The target was a glycoside hydrolase family protein from Gilvimarinus. Its binding site was built largely from loops, with contributions from strands and helices, and mixed aromatic, aliphatic and charged side chains.

Target sequence: MPLSKPSLLLVASALLCACSHQASVSDHTDRNPSACEGKDSLRMVDYFKPMPLGNQSDKVWGAEGVLPRDIDNGLESAQAQPAWNYWDGKIIKGPEGKYHLFASRWSGDLTHYDWSKSIAVHAIGDSPKGPYQNPQPFFSDRDGLGHNITGGVLPDGRYYVVASDAGRAGDVFISDTIDGEFELQGTVTMEANGQSLEHAGANVSIIVRPDDTFMLVSRPGIVMLSDDIMGPYVAQGPSIWPTIEGYDNSKAEDPIVWYSGGLYHITLNWWDIRKARHLVSRNGIDNWVDTGIAYDPRLGFEYTDGSKNTWSLLERPGVLVENGHVTHFTFSALDVNKWDDMGNDAHGSKVLVVPFDGKCFDRALDAALP

Starting minibinder, 75 residues: GNEVAEDLFLMLFSRDDIDAFKRKDERLDVENDPDFIRARELLAQIQDIIENGGDEDDFIDLLDELREVFGRIRA

The predicted pose of the binder on its target:
């Protein structure tokens, strides 16, 4: 069978296109270039899709420029003065087409900086965007205390959740069923910088790699691998953050790793939210490329009617991967700066869900990387 | 070196851990609270080693103590 192939472009740090000719043989059947036509940007921020309109409330958060609340999106308290602050967010597709959101919350009576009192919660929705309903604690260890919630599916089909910070340090919870009681397994261990550490600390993202091994990315940008979800996670090299021009480790937070489109992706939240970056690598170990702005709350997210909310901050993204590409991001979204959320006020935080064109993003990246 | 010390500190503590402490330190009447006094001392010592170097085992001990102090402050 003859294949007609243009030449491949070589990229890492270069955007120079050799005119014309790349050849790629792929077993993937989605060869519809009109679906991705003109989508050549390498910036993650250019691939968010308009959010579908849901039931809008006439309630607003207290910040100027926040539109009527979309109570069908993600997870939030419905009252104008919210009863709960919600944070984190990992969507896992469960049985019977249900979507399961793992997140954290603390009382709306408390300031944002009382997040150390967070309880980990599980809520269920009929679609990826939400609404996610009936948030409930899902483990009883330390009365459900949990923050910086991440998770996924193990190679054997069991479900895992990782909690860190606020008295947890890379604590792994596992359940045979997505709606069952999760059982604490312990705290992960790491080997980095000549030290053995009995915990992963505050900002942990763990994924299962295609070969059924585990990958952890830590706050200082050290990639680690393990054969077991509990570790030891062994450092694979120095920090990858120097890949980002002008990086400042003191401001780096919440690295989130995922695998899609045959590529390893990391987002890094620089606590100055205008610096959120996306990095990509073919092997997830080295040759990382900074592809620019990952997300920026000042740009906002559009709804399908052209309206948009401008959040004060976005943190702790989560991904939903379906059919090998990200379809949705979750964000922890807050209407004001953390210092200004004083509790018992109209300010609040939610788990926001934004649709994403992961197929076209991954295609653009794959075409641009060597 | 200093890069190794900084990596270890950033691995074990988030920015929000430090900001939560600073928020409480500014808002609450804790000028003379022993745990807040010790946390301020530990942060200064940790920063000094990150900037100027120091004994690795001493640094690990400071990190471990800061975790314990922050745990008491959270409670």

In the starting model, binder helix 1 lay against the target's Met190, Leu197, Pro220 and Ile222, and the following loop met target Arg219 and Asp165. Helix 2 faced the target's Tyr113, Trp115, Trp271 and Trp339, while helix 4 reached its Gln195, His199 and Ser116. All structures, and all judgments of whether binding rose, fell or held, were computed rather than measured. Each step was made on the best design so far, the parent, and compared with it.

The first step, E26V, replaced a helix 2 glutamate that only grazed target Trp339. When binding was modelled, the mutation hurt it badly. The variant could not be placed reliably on the target, and so slight an original contact did not explain so large a loss. Glu26 stayed.

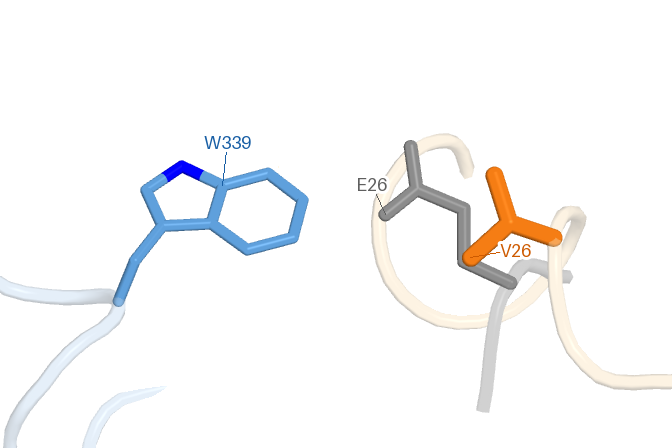
E26V near target Trp339, with the variant laid onto the parent's pose, the old side chain in gray, the new one in orange and the target in blue. These views use one predicted model apiece and draw its polar contacts as dashes; the text counts only contacts that most of the models share.

E6R reversed the charge of a helix 1 residue at the edge of target Asn249. In predicted binding, it was neither a gain nor a loss. The arginine found no lasting partner, which suggested a peripheral position, although binder Met11 picked up a backbone hydrogen bond with target Ala202. The parent was kept.

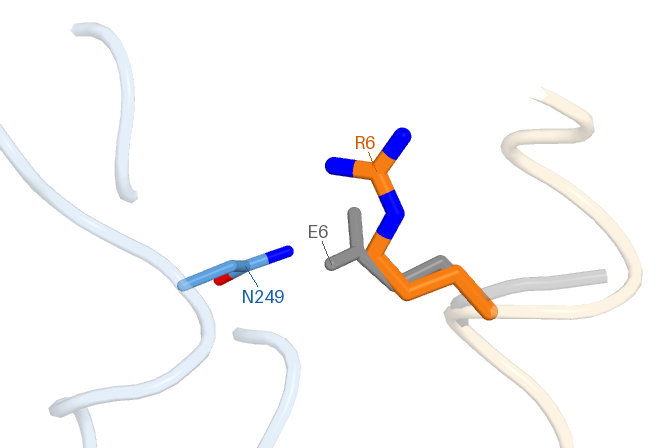
E6R beside target Asn249.

R23F changed a helix 2 arginine that rested against target Tyr113 and Trp339 and hydrogen-bonded to the Trp339 backbone. With this mutation, predicted binding went up sharply, and the variant became the parent. Phe23 gave up the hydrogen bond but kept both aromatic neighbours and also reached target Thr111 and Met342. A rigid, nonpolar ring probably suited this largely hydrophobic patch better than a flexible side chain whose charge is costly to take out of water.

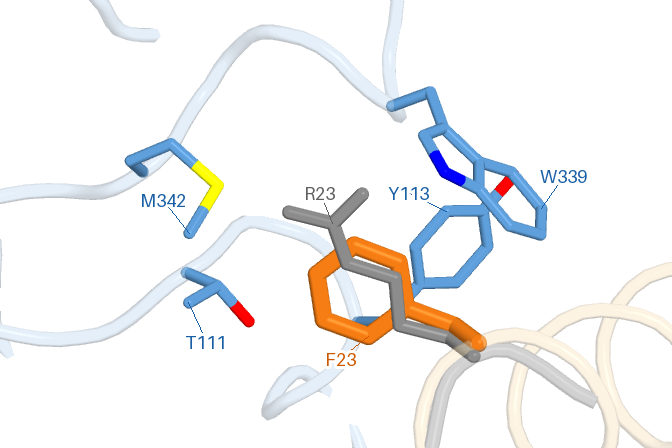
R23F among target Thr111, Tyr113, Trp339 and Met342.

Next came F13W/E26D/R67A. In the parent, the backbone of loop residue Phe13 hydrogen-bonded to target Arg219, Glu26 lay against target Trp339, and Arg67 in helix 4 leaned on target His199. For this variant the computed affinity declined, and it was dropped. Trp13 and Asp26 preserved their contacts, but Ala67 no longer reached His199. Binder Met11 also lost touch with target Ala192 and Ile222, and binder Glu56 lost its hydrogen bond to target Gln195. The thinner interface may have been responsible, though no single mutation could be blamed.

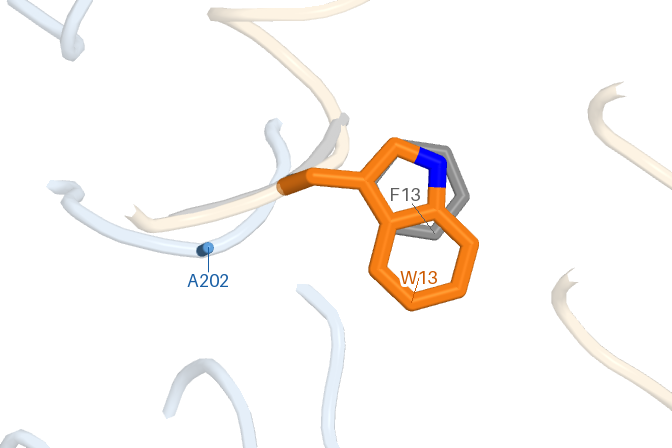
F13W with target Ala202.

L8F enlarged a helix 1 leucine that sat against target Gln195 and Leu197. After this mutation, the binder was expected to bind much as before. The ring kept both neighbours and added target Asn193, but the extra contact with a polar residue apparently offered little, and Leu8 remained.

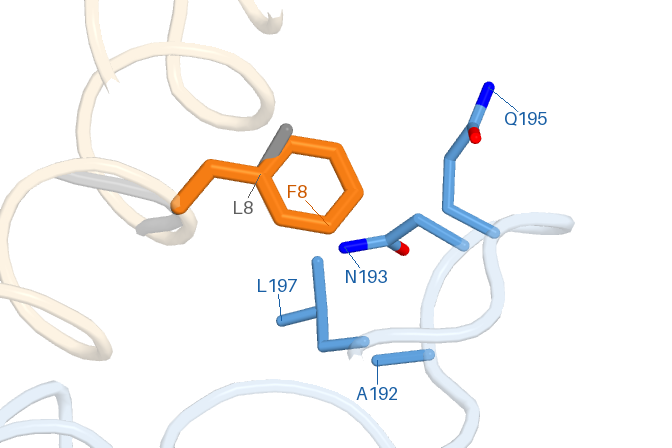
L8F near target Ala192, Asn193, Gln195 and Leu197.

R15L/E26Y/I60H altered binder Arg15 and Glu26 in helix 2, which touched target Trp271 and Trp339 respectively, and Ile60 in helix 4, which touched target Gln195. On evaluation, the combination did severe harm to predicted binding and was discarded. No dependable bound arrangement emerged, so there were no new contacts to interpret. Arg15 had formed salt bridges with target Glu253 and Glu315 in the starting model, making its lost charge one suspect, but replacing Glu26 alone had already proved costly.

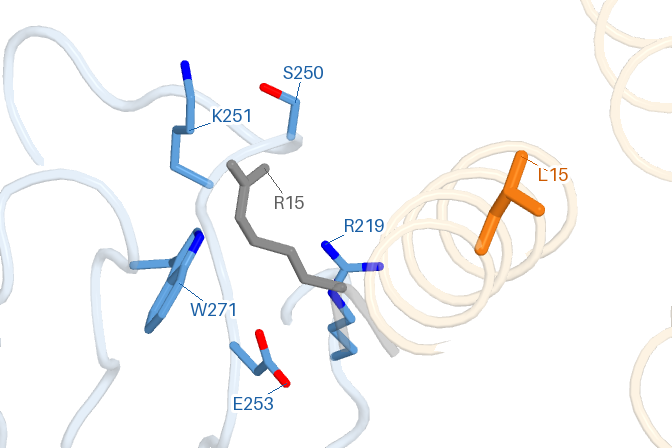
R15L laid onto the parent's pose, near target Arg219, Glu253 and Trp271.

L10E/D17Y/I60D involved binder Leu10, which lay in helix 1 against target Arg219, Pro220 and Asn249; Asp17, which sat in helix 2 near the like charge of target Asp165; and Ile60, beside target Gln195. In predicted binding it fell far behind the parent, which was retained. The modelling again failed to settle on a complex. Turning two hydrophobic contact residues into acids plausibly made them harder to bury, although the tyrosine's part could not be separated out.

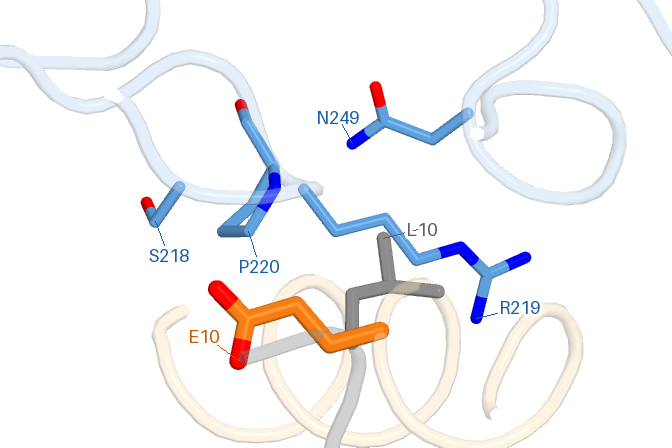
L10E laid onto the parent's pose, with target Ser218, Arg219, Pro220 and Asn249.

D16Q neutralized a helix 2 aspartate that touched target Trp115 and formed a salt bridge with target Lys338, yet also lay near the target acids Glu253 and Glu315. With the mutation made, modelled binding stayed put. Gln16 still met Trp115 and now hydrogen-bonded to Lys338. Relief from repulsion may have roughly paid for the lost salt bridge. Asp16 was kept.

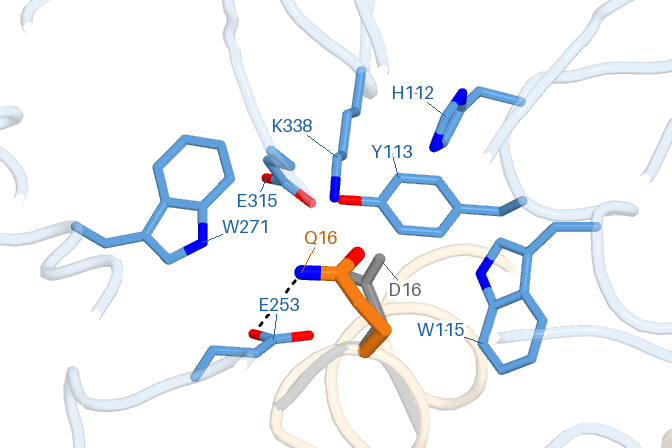
D16Q among target Trp115, Glu253, Glu315 and Lys338.

D19Y/I60T/R67L changed binder Asp19, in helix 2 against target Tyr113, along with the helix 4 residues resting on target Gln195 and His199. The predicted affinity of this variant declined steeply, and it was set aside. Tyr19 kept Tyr113 and added target Trp271, but Thr60 had no stable contact and Leu67 only brushed His199. In helix 1, binder Asp7 came away from target Pro220 and Ile222, and Met11 lost target Ala192 while gaining a backbone hydrogen bond with target Gly201. Binder Arg15 now lay near the like charge of target Arg219. Together these changes suggested a binder seated less favorably.

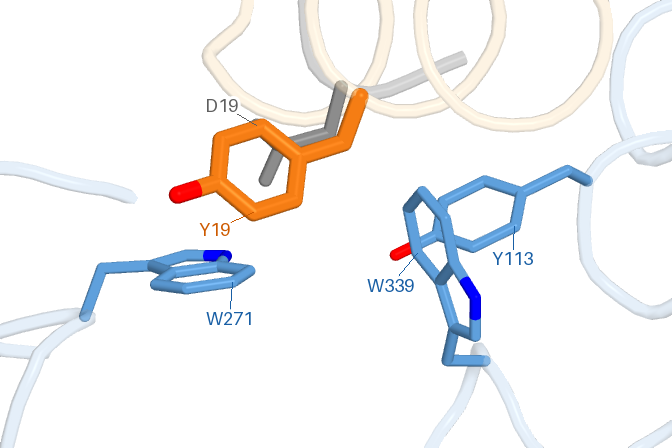
D19Y with target Tyr113, Trp271 and Trp339.

L12F/E56L/R74F spanned helices 1 and 4. Binder Leu12 touched target His199, Glu56 hydrogen-bonded to target Gln195, and Arg74 lay against target Ser116 and Ala166. After these mutations the binder was predicted to bind more tightly, and all three passed into the new parent. Phe12 contacted target Leu197 as well as His199, Leu56 scarcely reached Gln195, and Phe74 stayed against Ser116 while hydrogen-bonding to it through its backbone. Binder Lys24 gained a salt bridge with target Asp114, and the binder's Ala75 backbone bonded to target Lys117, though Met11 lost target Ala192 and Met224. Broader aromatic packing and a better anchored C-terminus were both plausible reasons, but neither was tested alone.

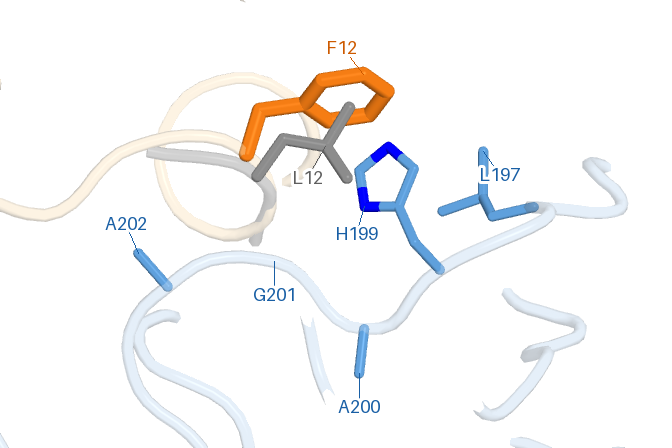
L12F near target Leu197, His199 and Ala202.

L10D/D16E/E26W returned to binder Leu10, against target Arg219, Pro220 and Asn249; Asp16, against target Trp115 and Lys338; and Glu26, just touching target Trp339. Binding was computed for the trio, which hurt it, so the parent stood. Yet Asp10 formed a salt bridge with Arg219, Glu16 kept its bridge to Lys338 and hydrogen-bonded to Trp115, and Trp26 settled against Trp339. These gains did not explain the result. Losing the leucine's nonpolar bulk and its reach to Asn249, or losing Glu26, may have outweighed them.

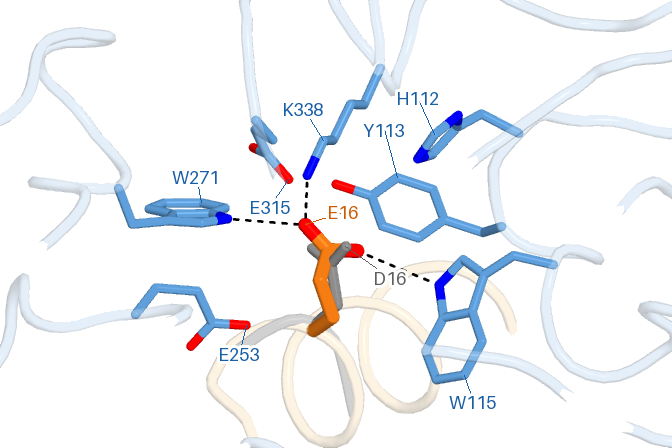
D16E among target Trp115, Glu253, Glu315 and Lys338.

D17M removed the binder acid that sat close to target Asp165. In modelled binding, it was neither ahead of nor behind the parent, and it was not adopted. Met17 shed the repulsion and lay against target Trp115, but binder Ala20 lost its own contact with that ring, so one interaction may simply have replaced another.

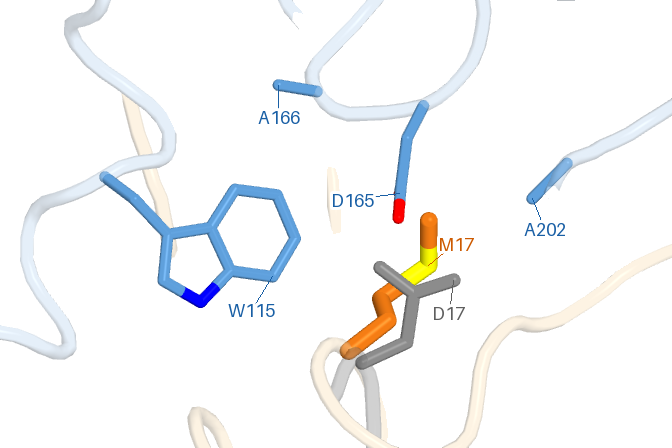
D17M near target Trp115, Asp165, Ala166 and Ala202.

F23R put arginine back where the binder's phenylalanine met target Thr111, Tyr113, Trp339 and Met342. With this reversal, predicted binding went down. Arg23 recovered its hydrogen bond to the Trp339 backbone but gave up Thr111 and Met342. Elsewhere, binder Ile60 gained target Leu197 and binder Ala20 lost target Trp115. The exchange had now been made alone in both directions, supporting the idea that covering this patch mattered more than the hydrogen bond. Phe23 stayed.

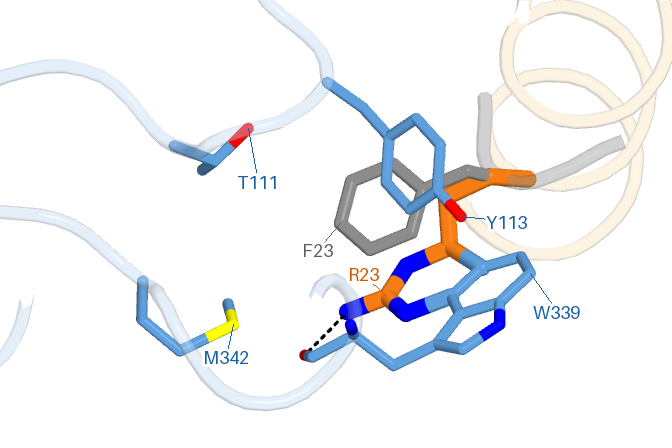
F23R among target Thr111, Tyr113, Trp339 and Met342.

F13L trimmed the loop residue whose backbone bonded to target Arg219. Afterwards, the binder was predicted to bind about as well as before, and the parent was unchanged. The bond survived, as was reasonable for a main-chain interaction, suggesting that the ring was dispensable. New hydrogen bonds from binder Asp64 to target His199 and from binder Arg67 to the target's Arg168 backbone brought no evident benefit.

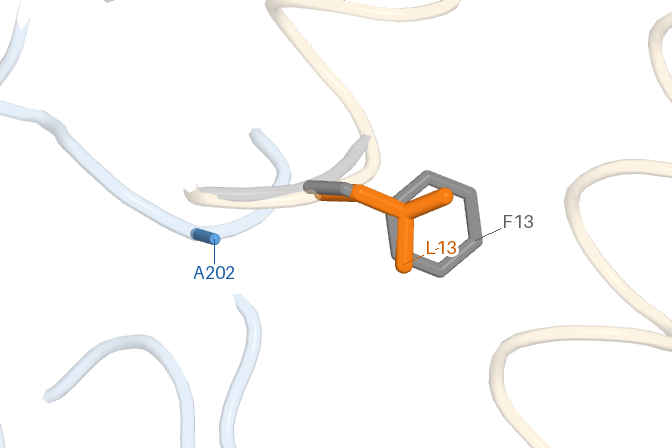
F13L with target Ala202.

M11L/F13Y/I60N combined mutations at that loop position and at Ile60, beside target Gln195, with one in helix 1. There, binder Met11 nestled against target Met190, Pro220 and Ile222 and shared a backbone hydrogen bond with target Ala202. For this variant the computed affinity declined, and it was not carried forward. Leu11 kept the backbone bond but lost Ile222, Tyr13 lost the bond to Arg219, and Asn60 only skimmed Gln195. Shorter side chains at 11 and 60 may have loosened the fit, though the loop could equally have contributed.

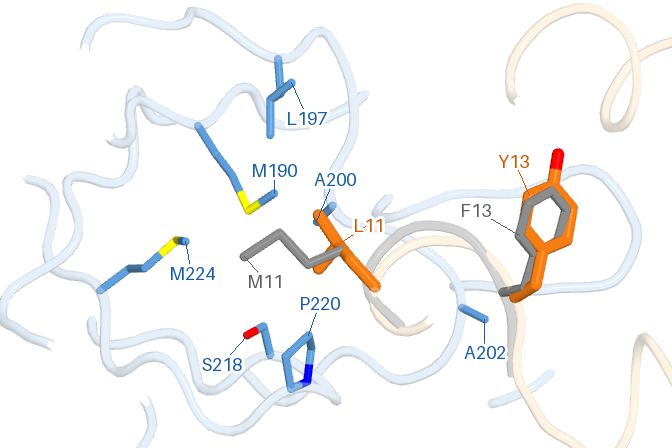
M11L and F13Y near target Met190, Leu197, Ala202, Pro220 and Met224.

The best design overall carried L12F/R23F/E56L/R74F. It was predicted to bind far better than the start, with a confidently modelled interface.

Final sequence: GNEVAEDLFLMFFSRDDIDAFKFKDERLDVENDPDFIRARELLAQIQDIIENGGDLDDFIDLLDELREVFGRIFA

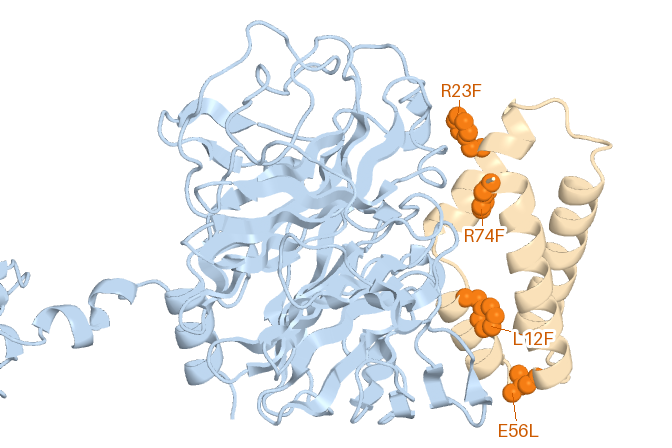
The final complex, with the target in pale blue, the binder in pale orange and the side chains that differ from the start as orange spheres.

The predictions most clearly favored phenylalanine over arginine at binder position 23, against target Thr111, Tyr113, Trp339 and Met342. They also favored, as a set, Phe12 against target Leu197 and His199, Leu56, and Phe74 beside target Ser116. The best models kept hydrophobic Leu10 and Met11 around target Pro220, Ile60 at target Gln195, Arg15 at target Trp271 and Arg67 at target His199, although these binder residues were only ever changed alongside others. Position 13 appeared to work through its backbone and accepted leucine as readily as phenylalanine, while the single mutations tried at 6, 8, 16 and 17 made little difference.

The predictions argued against valine in place of binder Glu26 and, less certainly, against other replacements there, acids at 10, polar residues at 60 and shorter nonpolar side chains at 67. Overall, this target seemed to prefer well-placed aromatic and aliphatic packing, and an added hydrogen bond or salt bridge was no assurance of better predicted binding.